# Reading a nanobody interface against a PqqD family protein

The target is a PqqD family protein from Bacillota, possibly one domain of it: MKLKKDLVLRKIAGENIVVPIGKLSQISPMMQITDSTAWLWEQMKDEDFTEDSLVQKVMQHFSGVTQEQAQKDIHDFLDLLDKNYMLENGRPEPKVGVAKIKLTKEQAKMIEKGKK

The starting binder is a 124-residue nanobody: EVQLVESGGGVVQPGGSLRLSCAASGFTSSVAVMYWYRQAAGIERELIAAIFLRTLPDYVDSVKGRFTISRDNSENTMYLQMNSLRAEDTGLYYCARLDLSGGSISVNRDFFSWGQGTLVTVSS

Co-folded model of the target and the binder:
């Protein structure tokens, strides 16, 4: 498994935010994570991983974590990433399709002024 | 509509326990950390606990070992188990979540979604 490349982790005013960029920004949400999960994210960035490899990294880095707890949390986290289209070769990306475009307030104002 | 609803507050003696709940609804476009804050009279709201992954919640030192935050992912509900309560734990308890649904990143407290709070009174 591997993270998609169009995901950027930023720390903004003390908060860790995963930001999808490019075309991924139209289907994946922004995701706020804790400092501990940000550490895990950096272990997953730019490399292939497995559930077991991430469980081992968590258990080596954090004290007091059992293998069963780490396995469940890593499984749930990877499932969350897959549901949000954040894994390479994971769940197929939805088509943005021909659905009607919803206007922002700014776009609606531009149309009313006769500008496009 | 984004809503956070706290419950479980009440009056309890020192050394007692309470369990708070926070039900979240209406969040459709973002995934975020959930928080417990508390506010005593004349003091700004203070962070007391945060959770994203169940294995690694964060606590402030004053509640460590006494309070336990947990999360039910299937019901989008967060809990705070409070044990060994002290008089200084008296206050209004809020759950919070950062609202990223507007398409811009804002991490000021002004862009947090807040509940109305649930009152905890620890008195003899």
């Amino acid at each position: 498994m591997k993270l998609k490349k169009d995901l950027v982790l930023r720390k903004i005013a003390g908060e860790n935010i995963v930001v999808p960029i490019g075309k991924l920004s139209q289907i994946s949400p922004m995701m706020q994570i804790t400092d501990s999960t940000a550490w895990l994210w950096e272990q997953m960035k730019d490399e292939d991983f497995t559930e077991d490899s991430l469980v081992q990294k968590v258990m080596q880095h954090f004290s007091g974590v059992t293998q069963e707890q780490a396995q469940k949390d890593i499984h749930d986290f990877l499932d969350l990433l897959d549901k949000n289209y954040m894994l390479e070769n994971g769940r197929p990306e939805p088509k943005v399709g021909v659905a009607k475009i919803k206007l922002t307030k700014e776009q609606a104002k531009m149309i009313e002024k006769g500008k496009k | 509509e984004v809503q956070l609803v706290e419950s479980g507050g009440g009056v309890v003696q020192p050394g007692g326990s309470l369990r708070l709940s926070c039900a979240a609804s209406g969040f459709t476009s973002s995934v975020a950390v959930m928080y417990w804050y508390r506010q005593a009279a004349g003091i700004e709201r203070e962070l007391i606990a945060a959770i994203f992954l169940r294995t690694l919640p964060d606590y402030v030192d004053s509640v460590k070992g006494r309070f336990t935050i947990s999360r039910d992912n299937s019901e989008n509900t967060m809990y705070l188990q409070m044990n060994s309560l002290r008089a200084e734990d008296t206050g209004l308890y809020y759950c919070a979540r950062l609202d990223l649904s507007g398409g811009s990143i804002s991490v000021n407290r002004d862009f947090f979604s807040w509940g109305q709070g649930t009152l905890v009174t620890v008195s003899s």

Numbering is sequential along each chain, not by an antibody scheme. Every structure here is a model, and every gain, loss or tie in binding is computed rather than measured.

The site has two parts. The target's helices offer hydrophobic side chains such as L40 and F77, the hydroxyls of S36 and T37, and the acids D73 and D76, with F62 and V65 in a nearby loop. Its strands contribute E15, I17 and M31 to I33. Initially the binder's CDR2 loop faces the helices, while CDR1 and CDR3 mostly meet the strands. Each round modifies the incumbent, the best design so far, and all substitutions are in the binder.

## Round 1: F52G + L100I

F52 in CDR2 rests against target M31, I33, T37 and F77, and L100 in CDR3 against target M30. Predicted binding is greatly reduced, and the variant cannot be placed reliably. Glycine probably leaves a hole where the ring covered hydrophobic surface, though L100I may contribute.

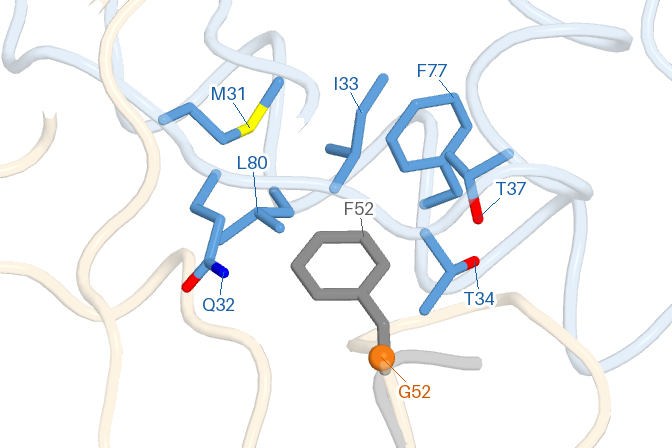
F52G overlaid on the earlier pose near target I33, T37 and F77, with the old side chain gray, the new residue orange and target residues blue. Here and below, any dashes link polar atoms that lie close in one sampled model; only those that persist from model to model count as bonds in the text.

## Round 2: A32N + L56T

A32 in CDR1 grazes target Q32, while L56 in CDR2 lies against target S36 and F62. The pair underperforms badly in silico, giving no trustworthy complex. Threonine is shorter and more polar than leucine and may cover target F62 poorly, but its effect is not isolated.

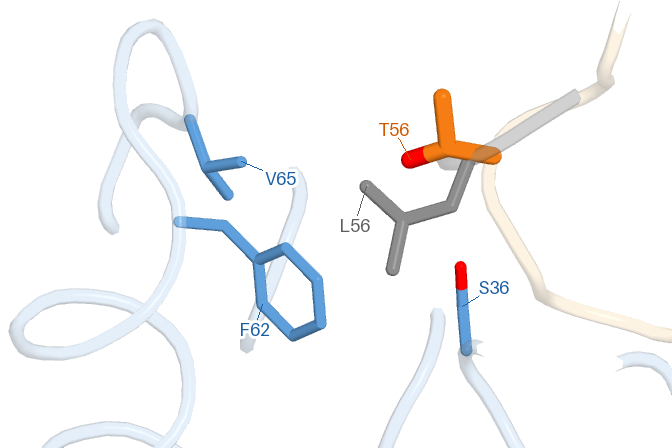
L56T overlaid on the earlier pose, with target S36, F62 and V65.

## Round 3: V31M + L53N

V31 in CDR1 touches target M31 and shares a backbone hydrogen bond with target Q32; L53 in CDR2 meets target T37 and F77. The change is predicted to be very harmful, leaving the binding mode uncertain. A polar amide may suit that aromatic surface poorly, or the longer methionine may crowd the strand.

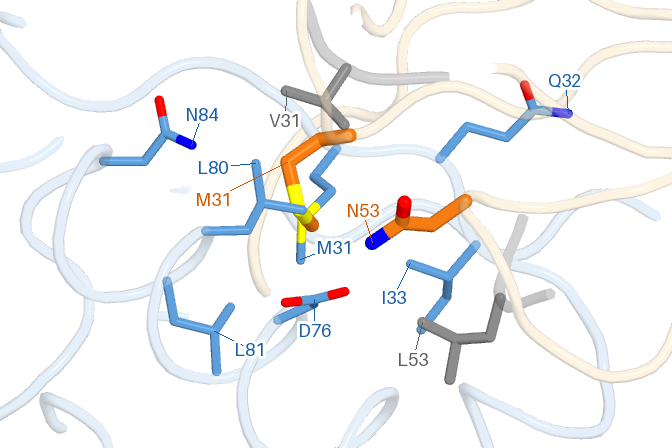
V31M + L53N overlaid on the earlier pose, with target M31, Q32, D76 and L80.

## Round 4: P57N + F112D

P57 in CDR2 has no lasting target contact, and F112 in CDR3 only brushes target E15. This variant far outperforms the starting design in silico and becomes the incumbent.

N57 lightly touches target S36 and F62, and D112 finds no steady partner, but the binder shifts. Its L53 and R54 settle against target D73, and R54 also against target K72. Binder V33 leaves target Q32 and I33, and binder Y35 loses its hydrogen bond to target E15. Proline restricts the backbone, so removing it may let CDR2 seat better, although either substitution could be responsible.

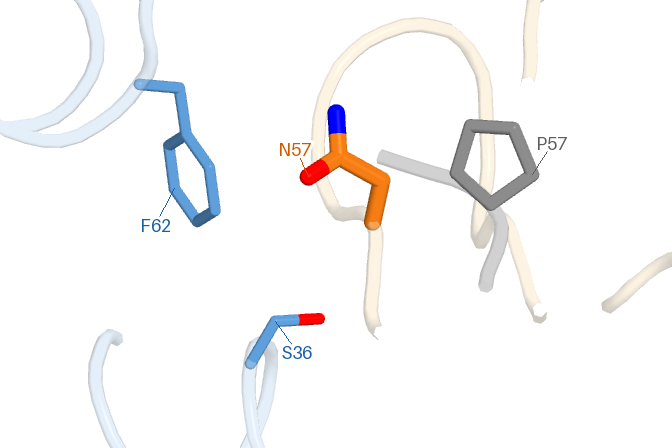
P57N beside target S36 and F62.

## Round 5: L56V + V107N

L56 now nestles among target T37, L40 and F62, its backbone hydrogen-bonded to target S36. V107 in CDR3 skims target Q32. The substitutions are expected to reduce affinity sharply. No dependable structure emerges, but valine may be too short to fill leucine's pocket.

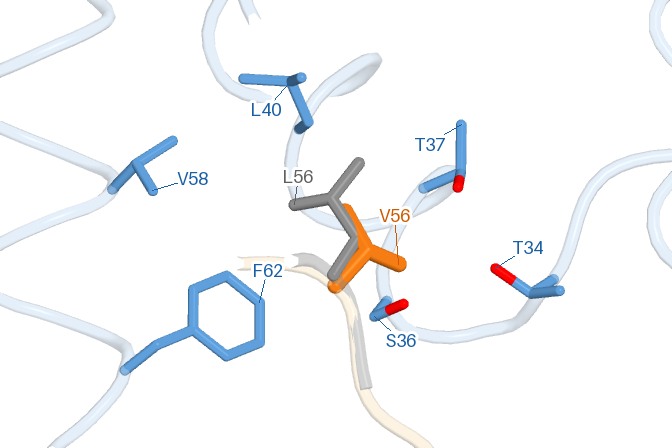
L56V overlaid on the earlier pose, with target T37, L40 and F62.

## Round 6: L56Y + S104N

L56 occupies that same pocket, and S104 in CDR3 makes glancing contact with target M30 and Q32. Predicted binding is much reduced, with no clear docking. Tyrosine may be too bulky; together with the shorter replacements, this suggests a closely sized pocket, though each came with another substitution.

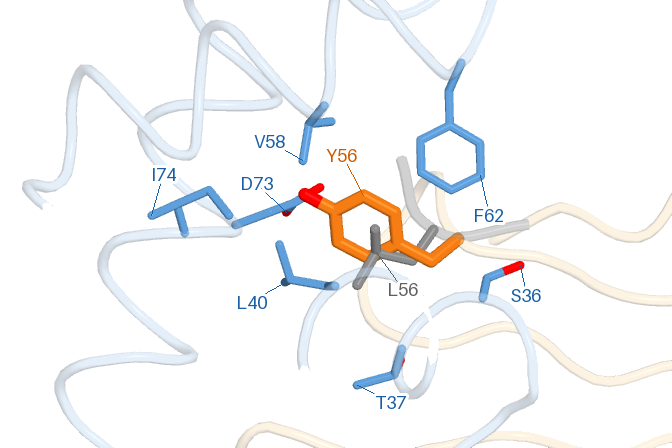
L56Y among target T37, L40, F62 and D73.

## Round 7: V33L

V33 in CDR1 leans on target T34. Leucine underperforms in silico and is dropped.

Yet L33 reaches target Q32, I33 and T34. Binder Y35 gains a hydrogen bond to target Q32, the binder's N57 backbone gains one to target S36, and binder L100 meets target M31. These contacts do not explain the result: touching more of the target need not make a better design.

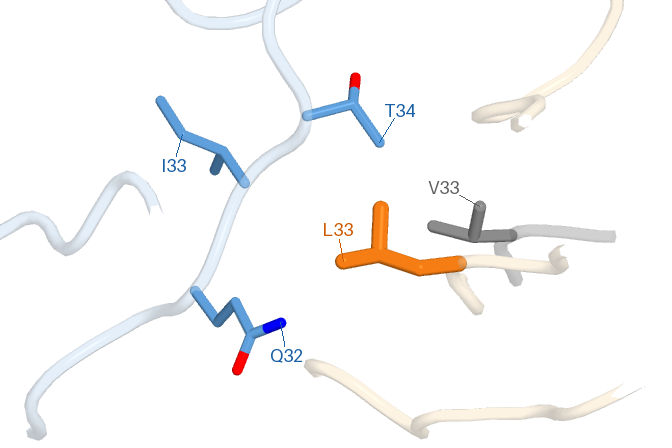
V33L beside target Q32, I33 and T34.

## Round 8: T55R + D110K

T55 in CDR2 fits against target V65, Q69 and D73, hydrogen-bonding to that aspartate through both backbone and hydroxyl. D110 in CDR3 has no regular partner. The pair is predicted to be highly harmful, and its placement is unresolved. Arginine's charge might seem to suit an acid, but its bulk probably disrupts threonine's close fit.

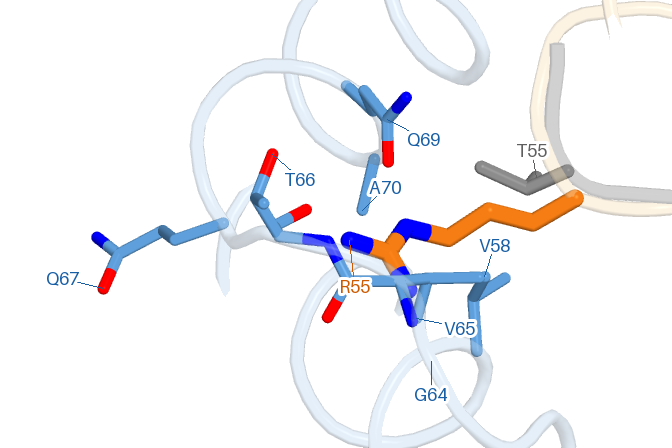
T55R overlaid on the earlier pose, with target V65, Q69 and A70.

## Round 9: L98R

L98 in CDR3 makes no persistent target contact in the incumbent. With arginine, predicted binding is improved, and the substitution is kept.

R98 lies along target Q32 and hydrogen-bonds to its backbone. Because this substitution comes alone, it earns the credit: a long hydrogen-bond donor apparently engages a strand as leucine cannot. The gain comes despite binder R54 approaching the like charge of target K72.

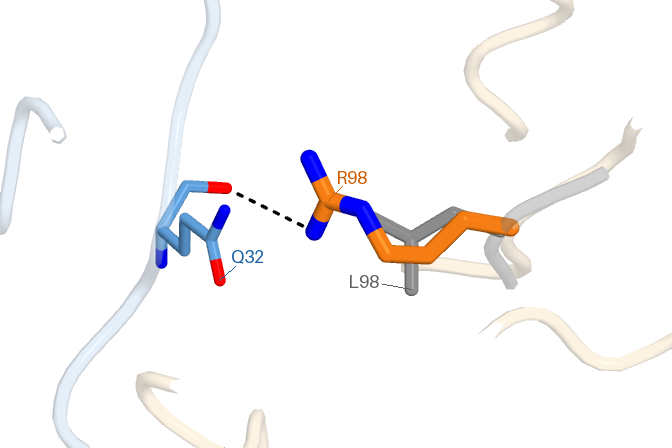
L98R beside target Q32.

## Round 10: R109G

R109 in CDR3 has only marginal contact with target Q32. Predicted binding is essentially unchanged, and the incumbent keeps its arginine. G109 holds no steady contact, suggesting that this side chain contributes little at this stage.

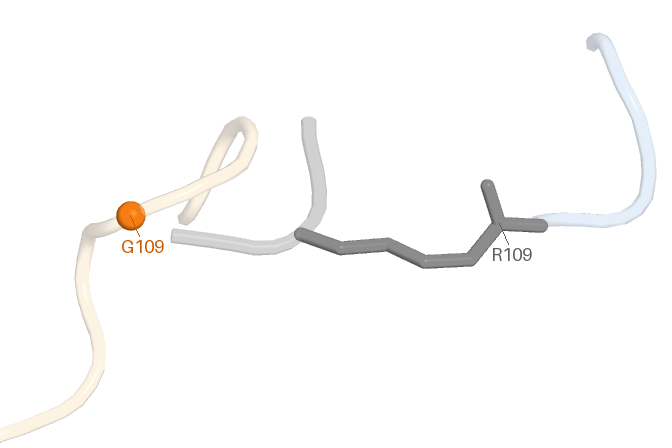
R109G, with the old binder overlaid on the new pose and no target residue close enough to draw.

## Round 11: N57I + I105G

N57 brushes target S36 and F62. I105 in CDR3 lies across target M30, M31 and Q32, with a backbone-to-backbone hydrogen bond to M30. The pair is expected to enhance affinity, and both substitutions are carried forward.

The I57 backbone hydrogen-bonds to target S36, which binder L56 now also presses against. G105 only grazes target M30, while binder S101 gains contact with target P29. Isoleucine may steady CDR2, or glycine may let CDR3 relax; the effects cannot be separated.

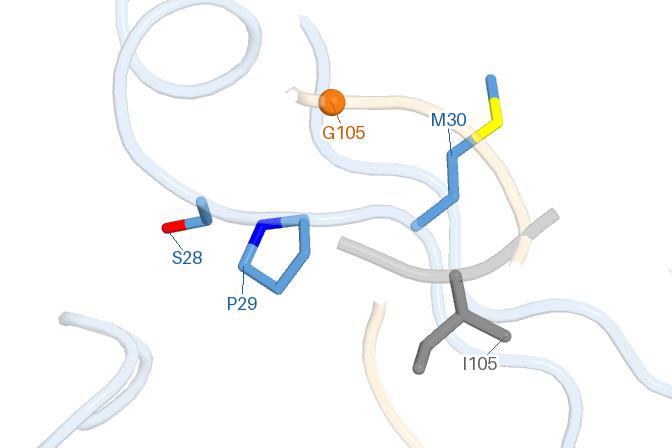
I105G near target S28, P29 and M30, with the old binder overlaid on the new pose.

## Round 12: T55Q + L100W

T55 still hydrogen-bonds to target D73, while L100 lightly touches target M30 to I33 and L80. The variant underperforms the incumbent by a wide margin in silico, without a credible binding mode. Glutamine can donate hydrogen bonds but probably overshoots threonine's position, and tryptophan may add crowding.

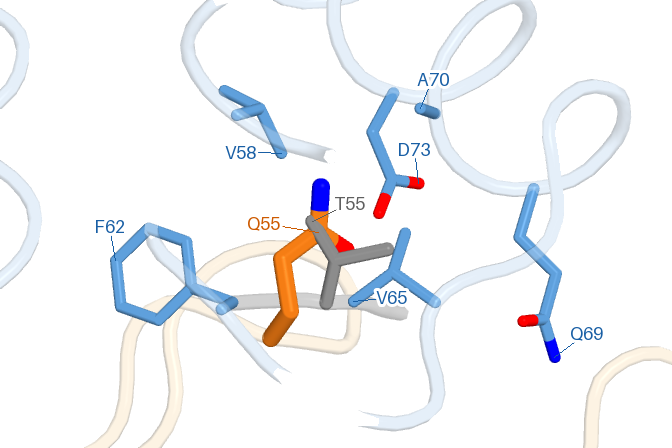
T55Q among target V65, Q69 and D73.

## Round 13: I57L + D58G

The I57 backbone bonds to target S36. Its CDR2 neighbour D58 hydrogen-bonds to target T34 and S36, including the S36 backbone, despite the nearby negative charge of target D35. A large reduction in affinity is expected, and the geometry is uncertain. Losing aspartate's hydrogen bonds is a plausible cause, though leucine could also alter the loop.

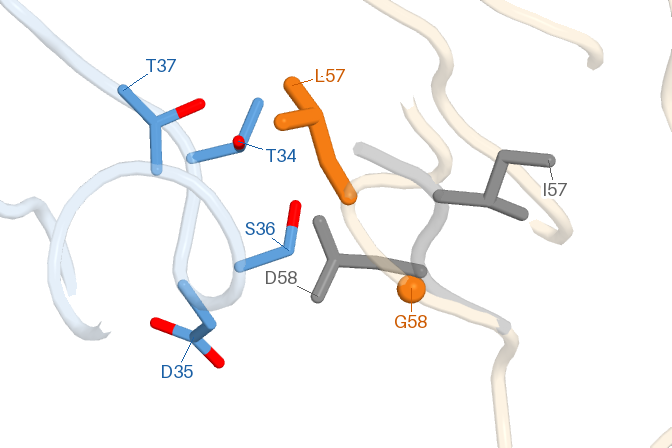
I57L + D58G overlaid on the earlier pose, with target T34, D35 and S36.

## Round 14: L53W + T55Q

L53 sits against target D73 and F77, and T55 bonds to the same aspartate. Together the substitutions are predicted to be severely harmful. No reliable complex is found, perhaps because two larger side chains hold CDR2 away from the helices.

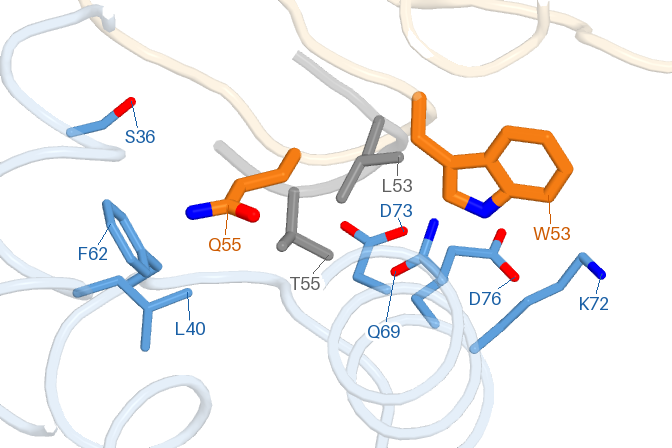
L53W + T55Q overlaid on the earlier pose, with target Q69, D73 and D76.

## Round 15: T55R + I57Y

T55 and I57 link CDR2 to target D73 and S36, respectively. Predicted binding is steeply reduced, and new contacts cannot be assigned. Arginine at position 55 has now fared poorly with different partners, which points toward limited room there without clearing tyrosine.

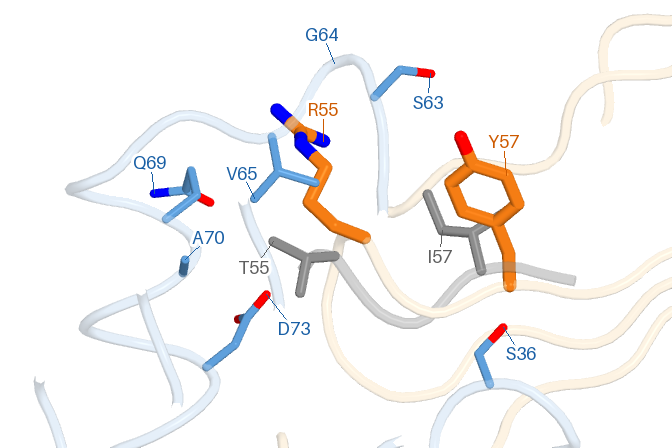
T55R + I57Y near target S36, V65 and D73.

## Round 16: A50H + F52L

A50 in CDR2 just reaches target T34, and F52 covers target T37 and F77. In silico the pair underperforms heavily, with no settled orientation. Leucine may not replace the ring's broad surface, and histidine may not fit where alanine did.

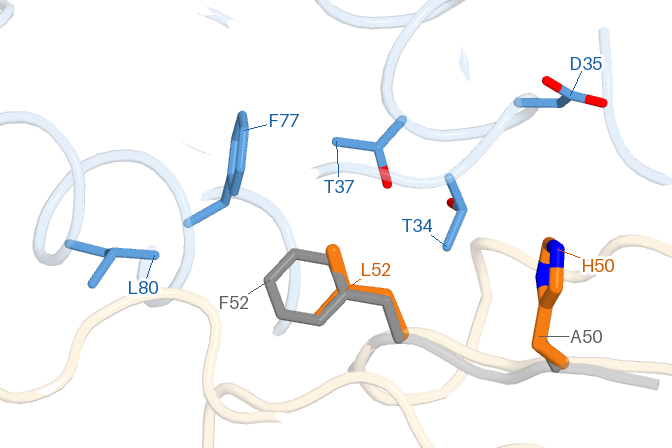
A50H + F52L near target T34, T37 and F77.

## Round 17: L53Y + R98G

L53 contacts target D73 and F77, while R98 bonds to the backbone of target Q32. This combination is expected to reduce affinity greatly, and its structure is doubtful. Glycine removes the side chain predicted to be helpful in round 9, and tyrosine may also crowd the helix.

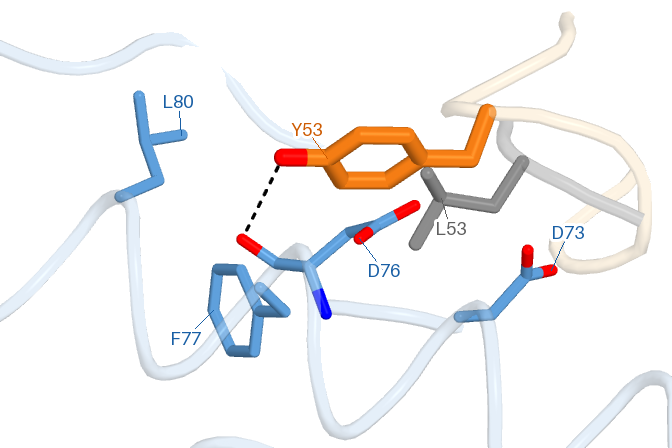
L53Y beside target D73, D76, F77 and L80.

## Round 18: F52I + T55S

F52 meets target T37 and F77; T55 meets target V65, Q69 and D73. Predicted binding is strongly reduced, with no convincing placement. Both substitutions preserve broad chemical character, so shape may be what matters: isoleucine lacks the flat ring, and serine lacks threonine's methyl group.

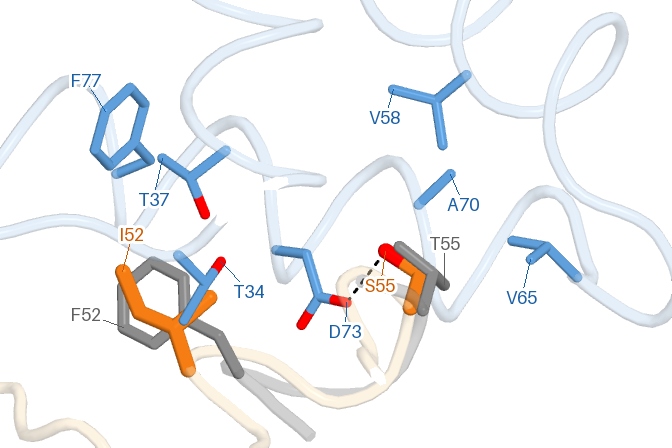
F52I + T55S among target T37, V65, D73 and F77.

## Round 19: L53F + L56G

L53 rests on target D73 and F77, and L56 on target S36, T37, L40 and F62. The pair is predicted to be very harmful and yields no firm model. Glycine likely empties the pocket and loosens the loop, while phenylalanine may be too large.

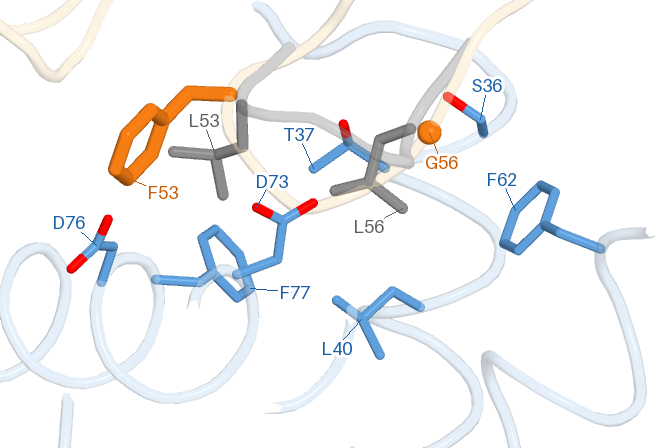
L53F + L56G overlaid on the earlier pose, with target L40, F62 and F77.

## The resulting design: P57I + L98R + I105G + F112D

The best design overall comes from round 11: EVQLVESGGGVVQPGGSLRLSCAASGFTSSVAVMYWYRQAAGIERELIAAIFLRTLIDYVDSVKGRFTISRDNSENTMYLQMNSLRAEDTGLYYCARRDLSGGSGSVNRDFDSWGQGTLVTVSS

It far outperforms the starting nanobody in silico, and its interface is modelled with confidence.

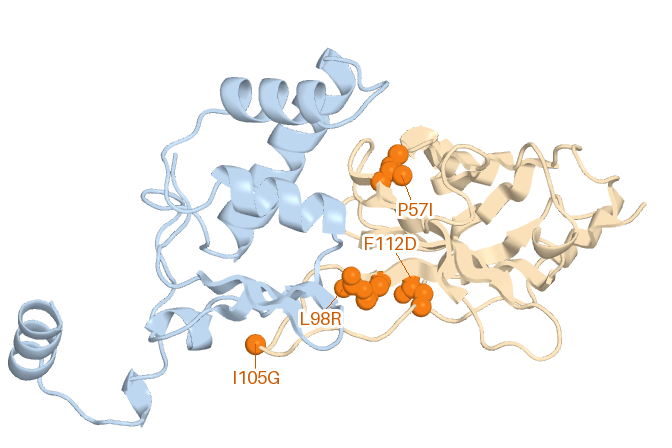
The whole final complex, with the target pale blue, the binder pale orange and side chains that differ from the start as orange spheres.

## What this target wants from a binder

The predictions favor a closely fitted CDR2. Binder position 52 suits an aromatic ring against target T37 and F77, position 53 a leucine beside it, and position 56 a leucine reaching target L40 and F62. Polar anchors accompany these: compact T55 bonds to target D73, and binder D58 to target T34 and S36. These preferences are inferred from paired substitutions. Binder R54 forms salt bridges with target D73 and D76 but is never varied.

The models also favor a long donor, arginine, at binder position 98, reaching the backbone of target Q32. Other predicted gains come from replacing residue 57, first alongside F112D and then alongside I105G. Binder R109 ends up in a salt bridge with target E15, although its earlier removal is predicted to be harmless.

The predictions argue against shrinking or enlarging the fitted CDR2 side chains, stripping binder D58, or lengthening binder V33 to leucine. They favor preserving that core and adjusting the lightly engaged positions around it.